Scientist: A methionine sits on a target helix at this site, among valines and an arginine, with several histidines nearby. The target is a FAS1-like dehydratase domain-containing protein from Gordonia, possibly just one domain, and the binder is a nanobody, numbered sequentially.

The target sequence is: MDSLVEGLSYAIDDVVVDPEHVAEFSAILGAPDDVVPPSYFNVVLMGVVREFVMSGAVPHHGVVHTAEAATYKRTLRLGEVVSTTLEVTTVRRRAGAVQVVTTTTVSAPDEPEIAVVTTTIAFEEEGAAADE

The starting nanobody is: EVQLVESGGGLVQAGGFLRLSCELRGSTFEGYAMAWFRQAPGKEREFVAGMLDSADYAEFVKGRFTISRDNAKSTVYLQMSSLKPEDTAIYFCARGFFPFLSGADWYYDYWGRGTQVTVSS

Predicted complex (target, then binder):
């Protein structure tokens, strides 16, 4: 079980942009199936986010997503293989509430940080009470 | 080939009951979050309920709906009771890694095609 601290990090290499899955995903969006939609970056990042969640660093219920910001140099390509990371960049605790900012990256061979996504989540600390 | 197959939708009178089912085929079910979203005509898709190891519900549910899952059958359910006309929508099943209460659909990688629920007054 990992402690929720700034600098906590995870990485998954060899993540494949699967043409079949992109086609299925794009059909839901109504997009062409030979073009990877920008929202597919969230799909390739799911592995590192899942590692973070399953580590026990955050609760599995009552978590609110409050902000997200993304920058990217290009879209993903069909059949591409990428590397992903997640780092906890901010942990703030106030009055029994916890705010966490994570920074996730997608990199291709010889192309660092083709996408950087920051995500802010918040939750109440278990057992916290404002005043007894 | 990964598929989410919803069933159980239909026409029901206000105050009635429906049970929606969603089977995941062709990929891992256990250890992933499952959620139900809904979309009424002309409105944005909204989170209804989600479950990883415990359930979260949208505020408008107010104890009327219950999400459950059967890992052996790779199936998630939505038991709907005390249905109101405003519950009329297409209900979508999704698999993801976390059922955020904010309803962010960005965290779900597979989606079903949806099942229509129509509640008449």

Colleague: Every structure and binding effect here is computed, and none is measured. Substitutions are always in the nanobody, and the residues they touch are the target's.

Scientist: What does serine in place of Phe97 do? That CDR3 ring rests against Met46, Val49 and Arg50.

Colleague: The mutant scores far below the starting design and has no reliable pose. In this loop, serine probably leaves the helix's hydrophobic face uncovered.

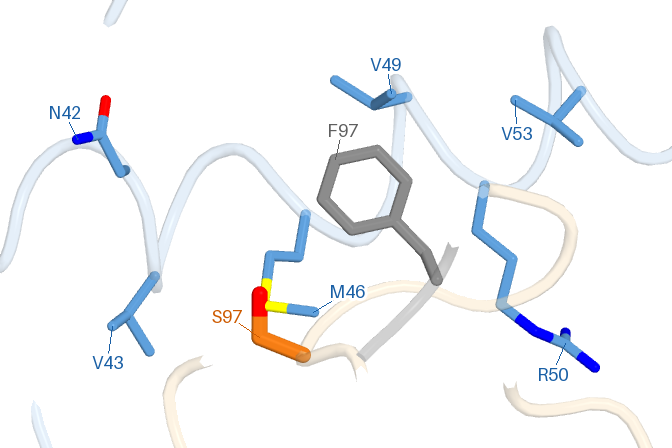
Serine at 97 (orange) and the old phenylalanine (gray), overlaid on the earlier pose beside target Met46, Val49 and Arg50 (blue). Here and below, any dashes link polar atoms that lie close in one sampled model; the description keeps to bonds found in a majority of the models.

Scientist: And tyrosine in place of Asp53, in CDR2? The aspartate lies against His60 and hydrogen-bonds to it.

Colleague: Predicted binding is much weaker, and the placement is uncertain. A bulky ring may be unable to reproduce the short carboxylate's hydrogen bond.

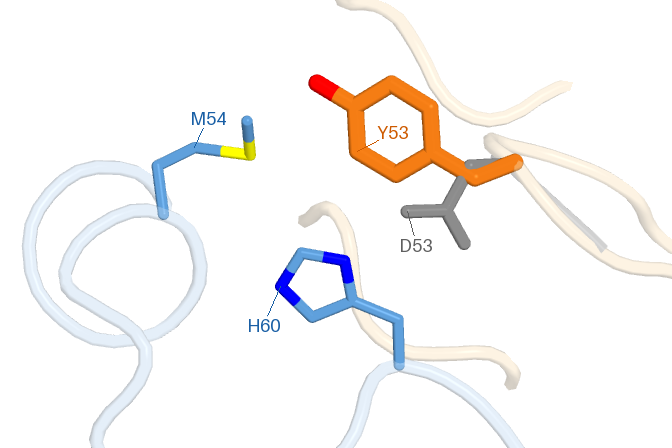
Tyrosine in place of Asp53, overlaid on the earlier pose near target Met54 and His60.

Scientist: Tyr107, in CDR3, leans on His65 and hydrogen-bonds to both it and Glu68. What about asparagine there?

Colleague: It ranks far lower, with no settled pose. Asparagine can hydrogen-bond, but presumably lacks the ring's reach and surface.

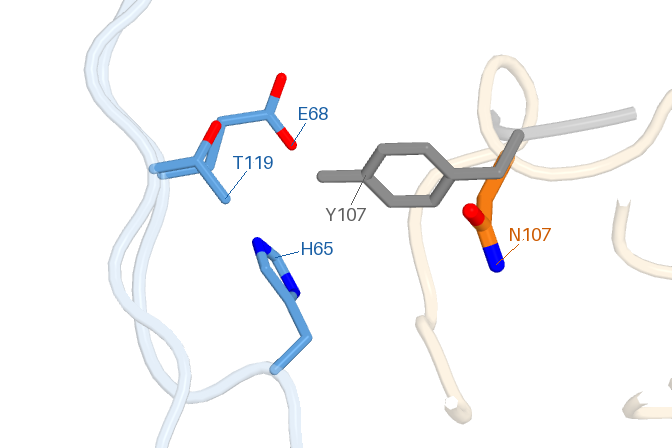
Asparagine in place of Tyr107, with target His65, Glu68 and Thr119.

Scientist: Suppose glutamine replaces Asp53, the partner of His60, while glutamate replaces Phe97 on the Met46 helix?

Colleague: The modelled interaction gets much weaker, and the pose is unreliable. Burying a charge against hydrophobic residues is usually costly, though either substitution could be responsible.

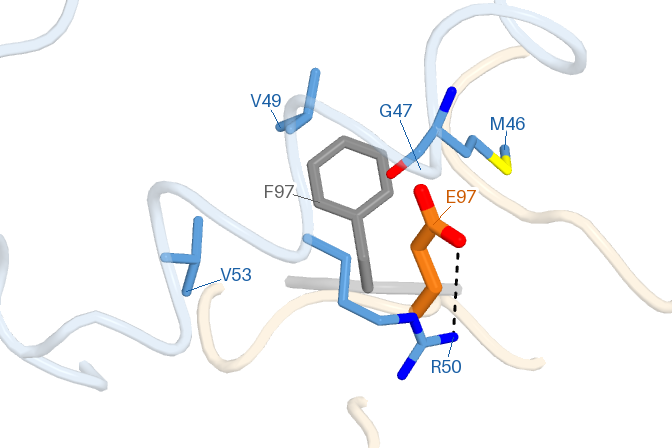
Glutamate in place of Phe97, with target Met46, Val49 and Arg50.

Scientist: How about valine in place of Gly31, asparagine in place of Asp53 and phenylalanine in place of Tyr110? The old residues meet Arg50 through a backbone hydrogen bond, His60 and His21, respectively.

Colleague: That mutant comes out far behind in the prediction, without a trustworthy pose. Valine may constrain CDR1, and asparagine removes a charge beside His60, but their effects cannot be separated from the phenylalanine's.

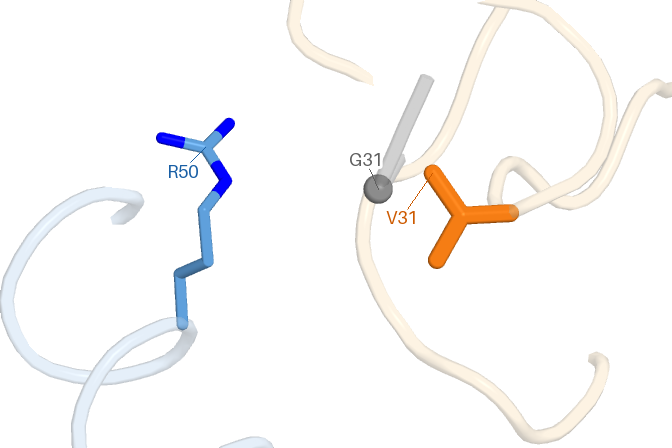
Valine in place of Gly31, with target Arg50.

Scientist: What happens with arginine in place of Tyr108, which only grazes Phe25 and Met46?

Colleague: It scores above the starting design and becomes the current lead. Arginine brushes those residues and Val43, and the pose shifts. The binder's Phe97 and Phe100 gain Val53, and Leu101 gains His65, while Phe98 leaves Val53 and His60, and Gly31 loses its hydrogen bond. The benefit may come from this repositioning, since arginine itself touches so little.

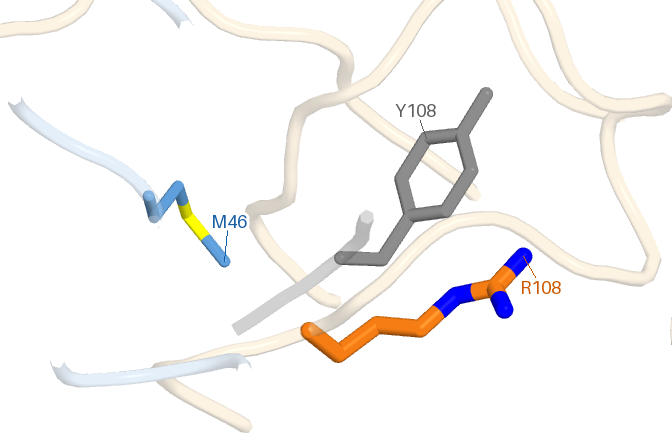
Arginine in place of Tyr108, with target Met46.

Scientist: Now take valine in place of Thr28 and tryptophan in place of Phe100. The threonine skims Arg50, and the phenylalanine sits among Val53, Val58, Val63 and Ile121.

Colleague: Predicted binding is stronger, so both substitutions join Arg108 in the current lead. Trp100 contacts Phe52, Val53, Val63 and Ile121, Val28 has no lasting contact, and Gly31 recovers its bond to Arg50. The larger ring plausibly fills that hydrophobic patch better, although neither substitution appears alone.

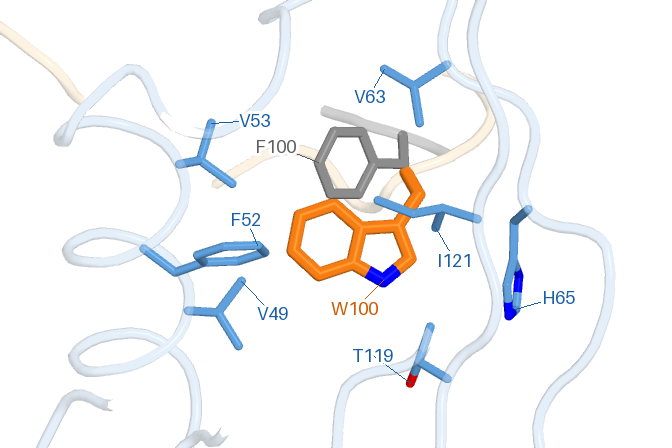
Tryptophan in place of Phe100, with target Phe52, Val53, Val63 and Ile121.

Scientist: What of serine in place of Phe97 plus threonine in place of Tyr107? Phe97 now covers Met46, Val49, Arg50, Val53 and Met54, and Tyr107 lies against Asn42 and Met46.

Colleague: The pair ranks far below the current lead, with no dependable pose. Removing both rings probably strips too much cover from around Met46.

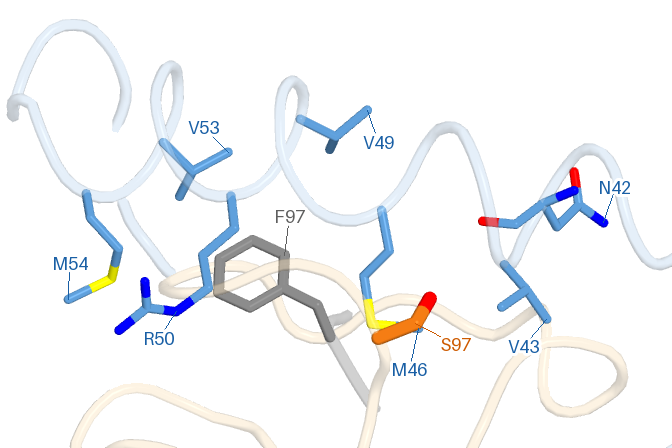
Serine in place of Phe97, overlaid on the earlier pose near target Met46, Val49, Arg50 and Val53.

Scientist: And just threonine in place of Tyr107, the ring beside Asn42 and Met46?

Colleague: Here the modelled interaction gets much weaker. Threonine only brushes Asn42, Met46 and His65, and the binder's Gly31 loses its bond to Arg50. Like asparagine, it seems too short to stand in for tyrosine.

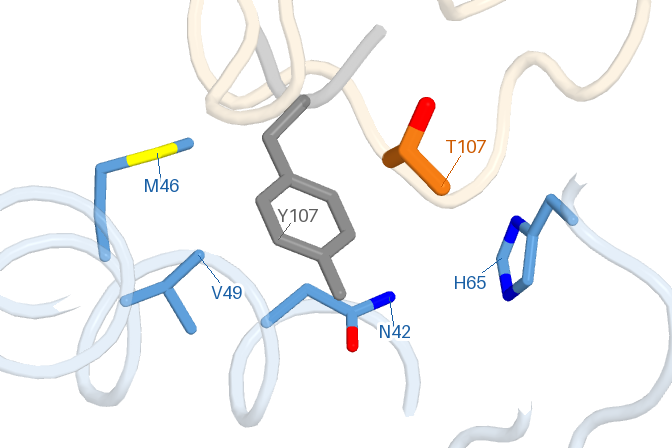
Threonine in place of Tyr107, with target Asn42, Met46 and His65.

Scientist: What about the other half alone, serine in place of Phe97, which spans Met46 to Met54?

Colleague: It scores far below the current lead, and its position is unresolved. With the rest of this loop unchanged, that ring's packing appears necessary.

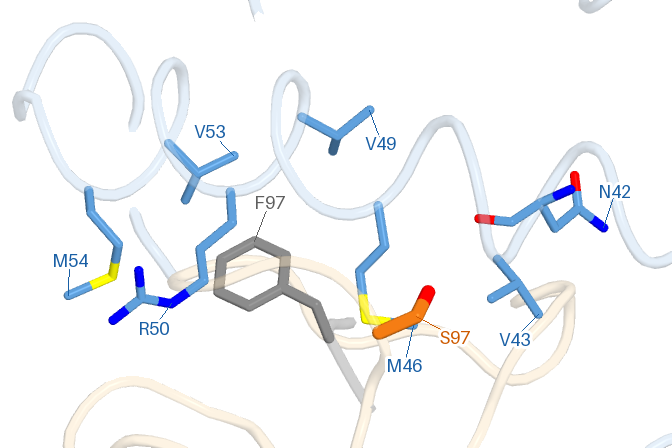
Serine in place of Phe97, overlaid on the earlier pose near target Met46, Arg50 and Met54.

Scientist: Tyr32, in CDR1, rests on Met46 and Arg50, and Gly96 just reaches Met46. How does lysine in place of Tyr32 fare with phenylalanine in place of Gly96?

Colleague: Far behind in the prediction, with no clear placement. Lysine could repel Arg50, and phenylalanine could crowd the base of CDR3. Either might be enough.

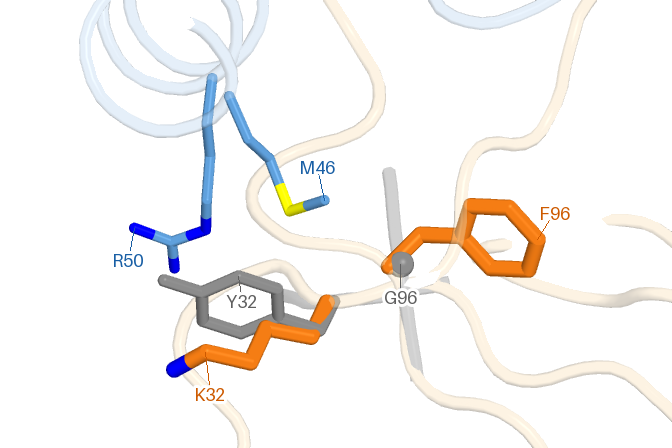
Lysine in place of Tyr32 and phenylalanine in place of Gly96, overlaid on the earlier pose near target Met46 and Arg50.

Scientist: And glutamine in place of Tyr32, again beside Met46 and Arg50, with threonine in place of Leu101, which touches His65?

Colleague: Predicted binding is far weaker, and the pose is doubtful. Both substitutions give up nonpolar surface, which may explain it, but neither is isolated.

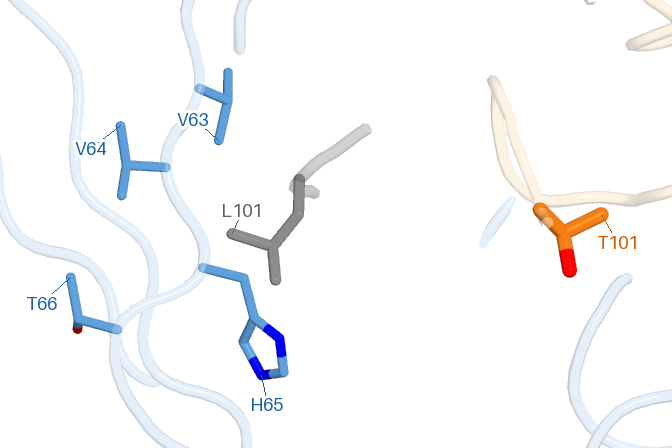
Threonine in place of Leu101, overlaid on the earlier pose near target Val63 and His65.

Scientist: Consider serine in place of Phe97, proline in place of Gly103 and threonine in place of Tyr107. Both rings lie on the Met46 helix, while the glycine has no consistent contact.

Colleague: This mutant ranks much lower. It takes a different pose, in which Ser97 hydrogen-bonds to His65, Pro103 grazes Gly62 and Val63, and Thr107 loses steady contact. The new polar contacts apparently do not repay the lost packing.

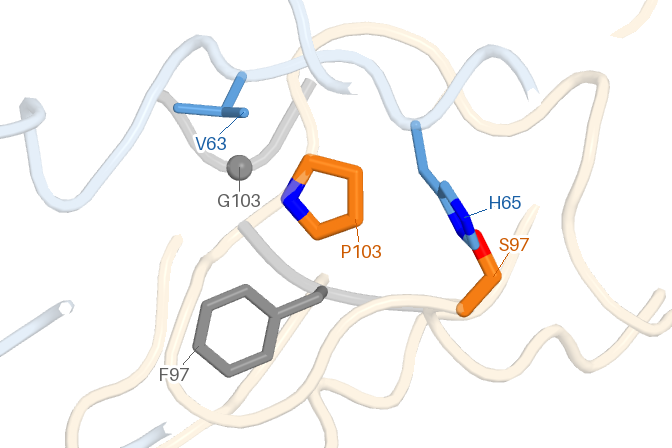
Serine in place of Phe97 and proline in place of Gly103, with the old binder overlaid on the new pose near target Val63 and His65.

Scientist: What about serine in place of Phe97, proline in place of Gly103 and tyrosine in place of Arg108? Phe97 covers the helix, Gly103 has no regular partner, and Arg108 brushes Phe25, Val43 and Met46.

Colleague: That scores far above the current lead and takes over, carrying all three forward. Ser97 touches Met46, Tyr108 grazes Phe25, and Pro103 has no steady contact. The binder's Val28 gains Arg50, Glu30 gains Met54 and Phe98 gains Asn42, while Trp100 leaves Val53 and Gly31 loses its hydrogen bond. Proline restricts the backbone, so it may favor a loop shape that suits serine, but no substitution can take sole credit.

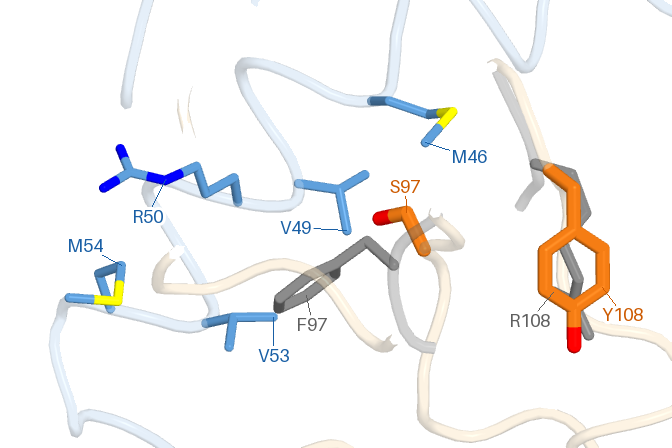
Serine in place of Phe97 and tyrosine in place of Arg108, with target Met46, Val49 and Arg50.

Scientist: From there, what does phenylalanine in place of Ser97 do? The serine touches only Met46.

Colleague: The modelled interaction gets far weaker. The ring regains its contacts from Met46 to Met54, but the binder's Val28, Glu30 and Leu52 lose Arg50, Met54 and His60, respectively. So serine matters in this background, perhaps because it lets CDR1 and CDR2 settle closer.

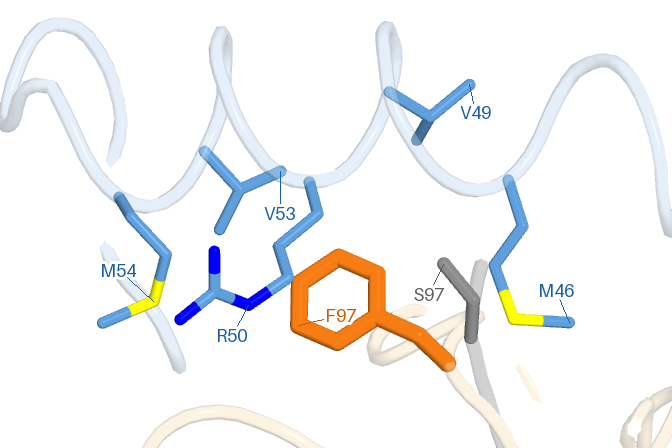
Phenylalanine in place of Ser97, with target Met46, Val49, Arg50, Val53 and Met54.

Scientist: Take asparagine in place of Tyr32, aspartate in place of Ser97 and glycine in place of Phe98. All three old residues touch Met46, with Tyr32 also on Arg50, and Phe98 on Asn42 and Val49.

Colleague: The mutant comes out well behind in the prediction, by a large margin, and lacks a credible pose. Losing two rings and adding a charge probably suits this hydrophobic surface poorly.

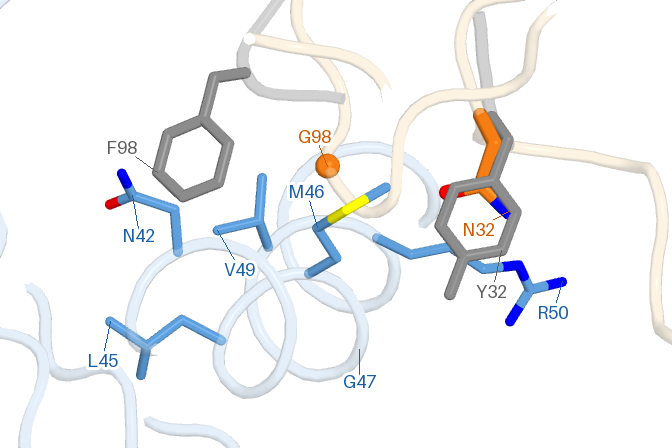
Glycine in place of Phe98 and asparagine in place of Tyr32, overlaid on the earlier pose near target Asn42, Met46, Val49 and Arg50.

Scientist: And tryptophan in place of Tyr32, against Met46 and Arg50?

Colleague: It ranks far lower. Tryptophan keeps both partners, but the binder's Phe98 loses Asn42 and Met46, and Trp100 trades His65 for Val53. The wider ring may nudge CDR3 out of position.

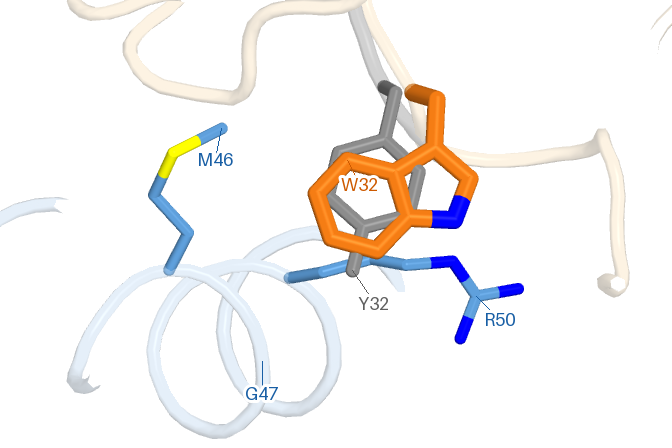
Tryptophan in place of Tyr32, with target Met46, Gly47 and Arg50.

Scientist: Which design is best overall?

Colleague: The one with Val28, Ser97, Trp100 and Pro103, and the original Tyr108 restored. Its predicted binding is far stronger than the starting design's, and its interface is modelled with confidence.

Its sequence is: EVQLVESGGGLVQAGGFLRLSCELRGSVFEGYAMAWFRQAPGKEREFVAGMLDSADYAEFVKGRFTISRDNAKSTVYLQMSSLKPEDTAIYFCARGSFPWLSPADWYYDYWGRGTQVTVSS

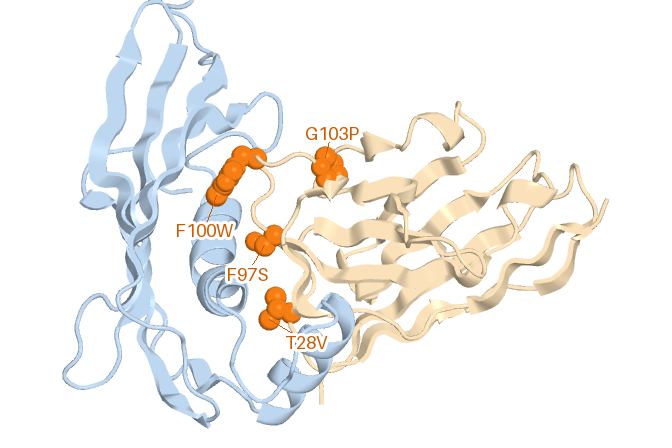
The final complex, with the target pale blue, the binder pale orange and side chains that differ from the start as orange spheres.

Scientist: So what does this target want from a binder?

Colleague: The predictions favor aromatic cover along the Met46 helix, with the binder's Tyr32 on Met46 and Arg50, Phe98 on Asn42, Met46 and Val49, and Tyr107 on Asn42. They favor a large ring at 100, where tryptophan meets Val49, Phe52, His65, Thr119 and Ile121. Around these, Asp53 hydrogen-bonds to His60, Leu101 touches His65, Asp109 and Tyr110 meet His21, and Val28 and Glu30 reach Arg50 and Met54.

Position 97 depends on the surrounding loop: phenylalanine is favored with Gly103, but serine with Pro103 and Tyr108 together. The predictions argue against short side chains at 107, tryptophan at 32 and tyrosine at 53. Less certainly, since those substitutions come in combinations, they also disfavor acidic residues at 97 and polar, nonaromatic ones at 32.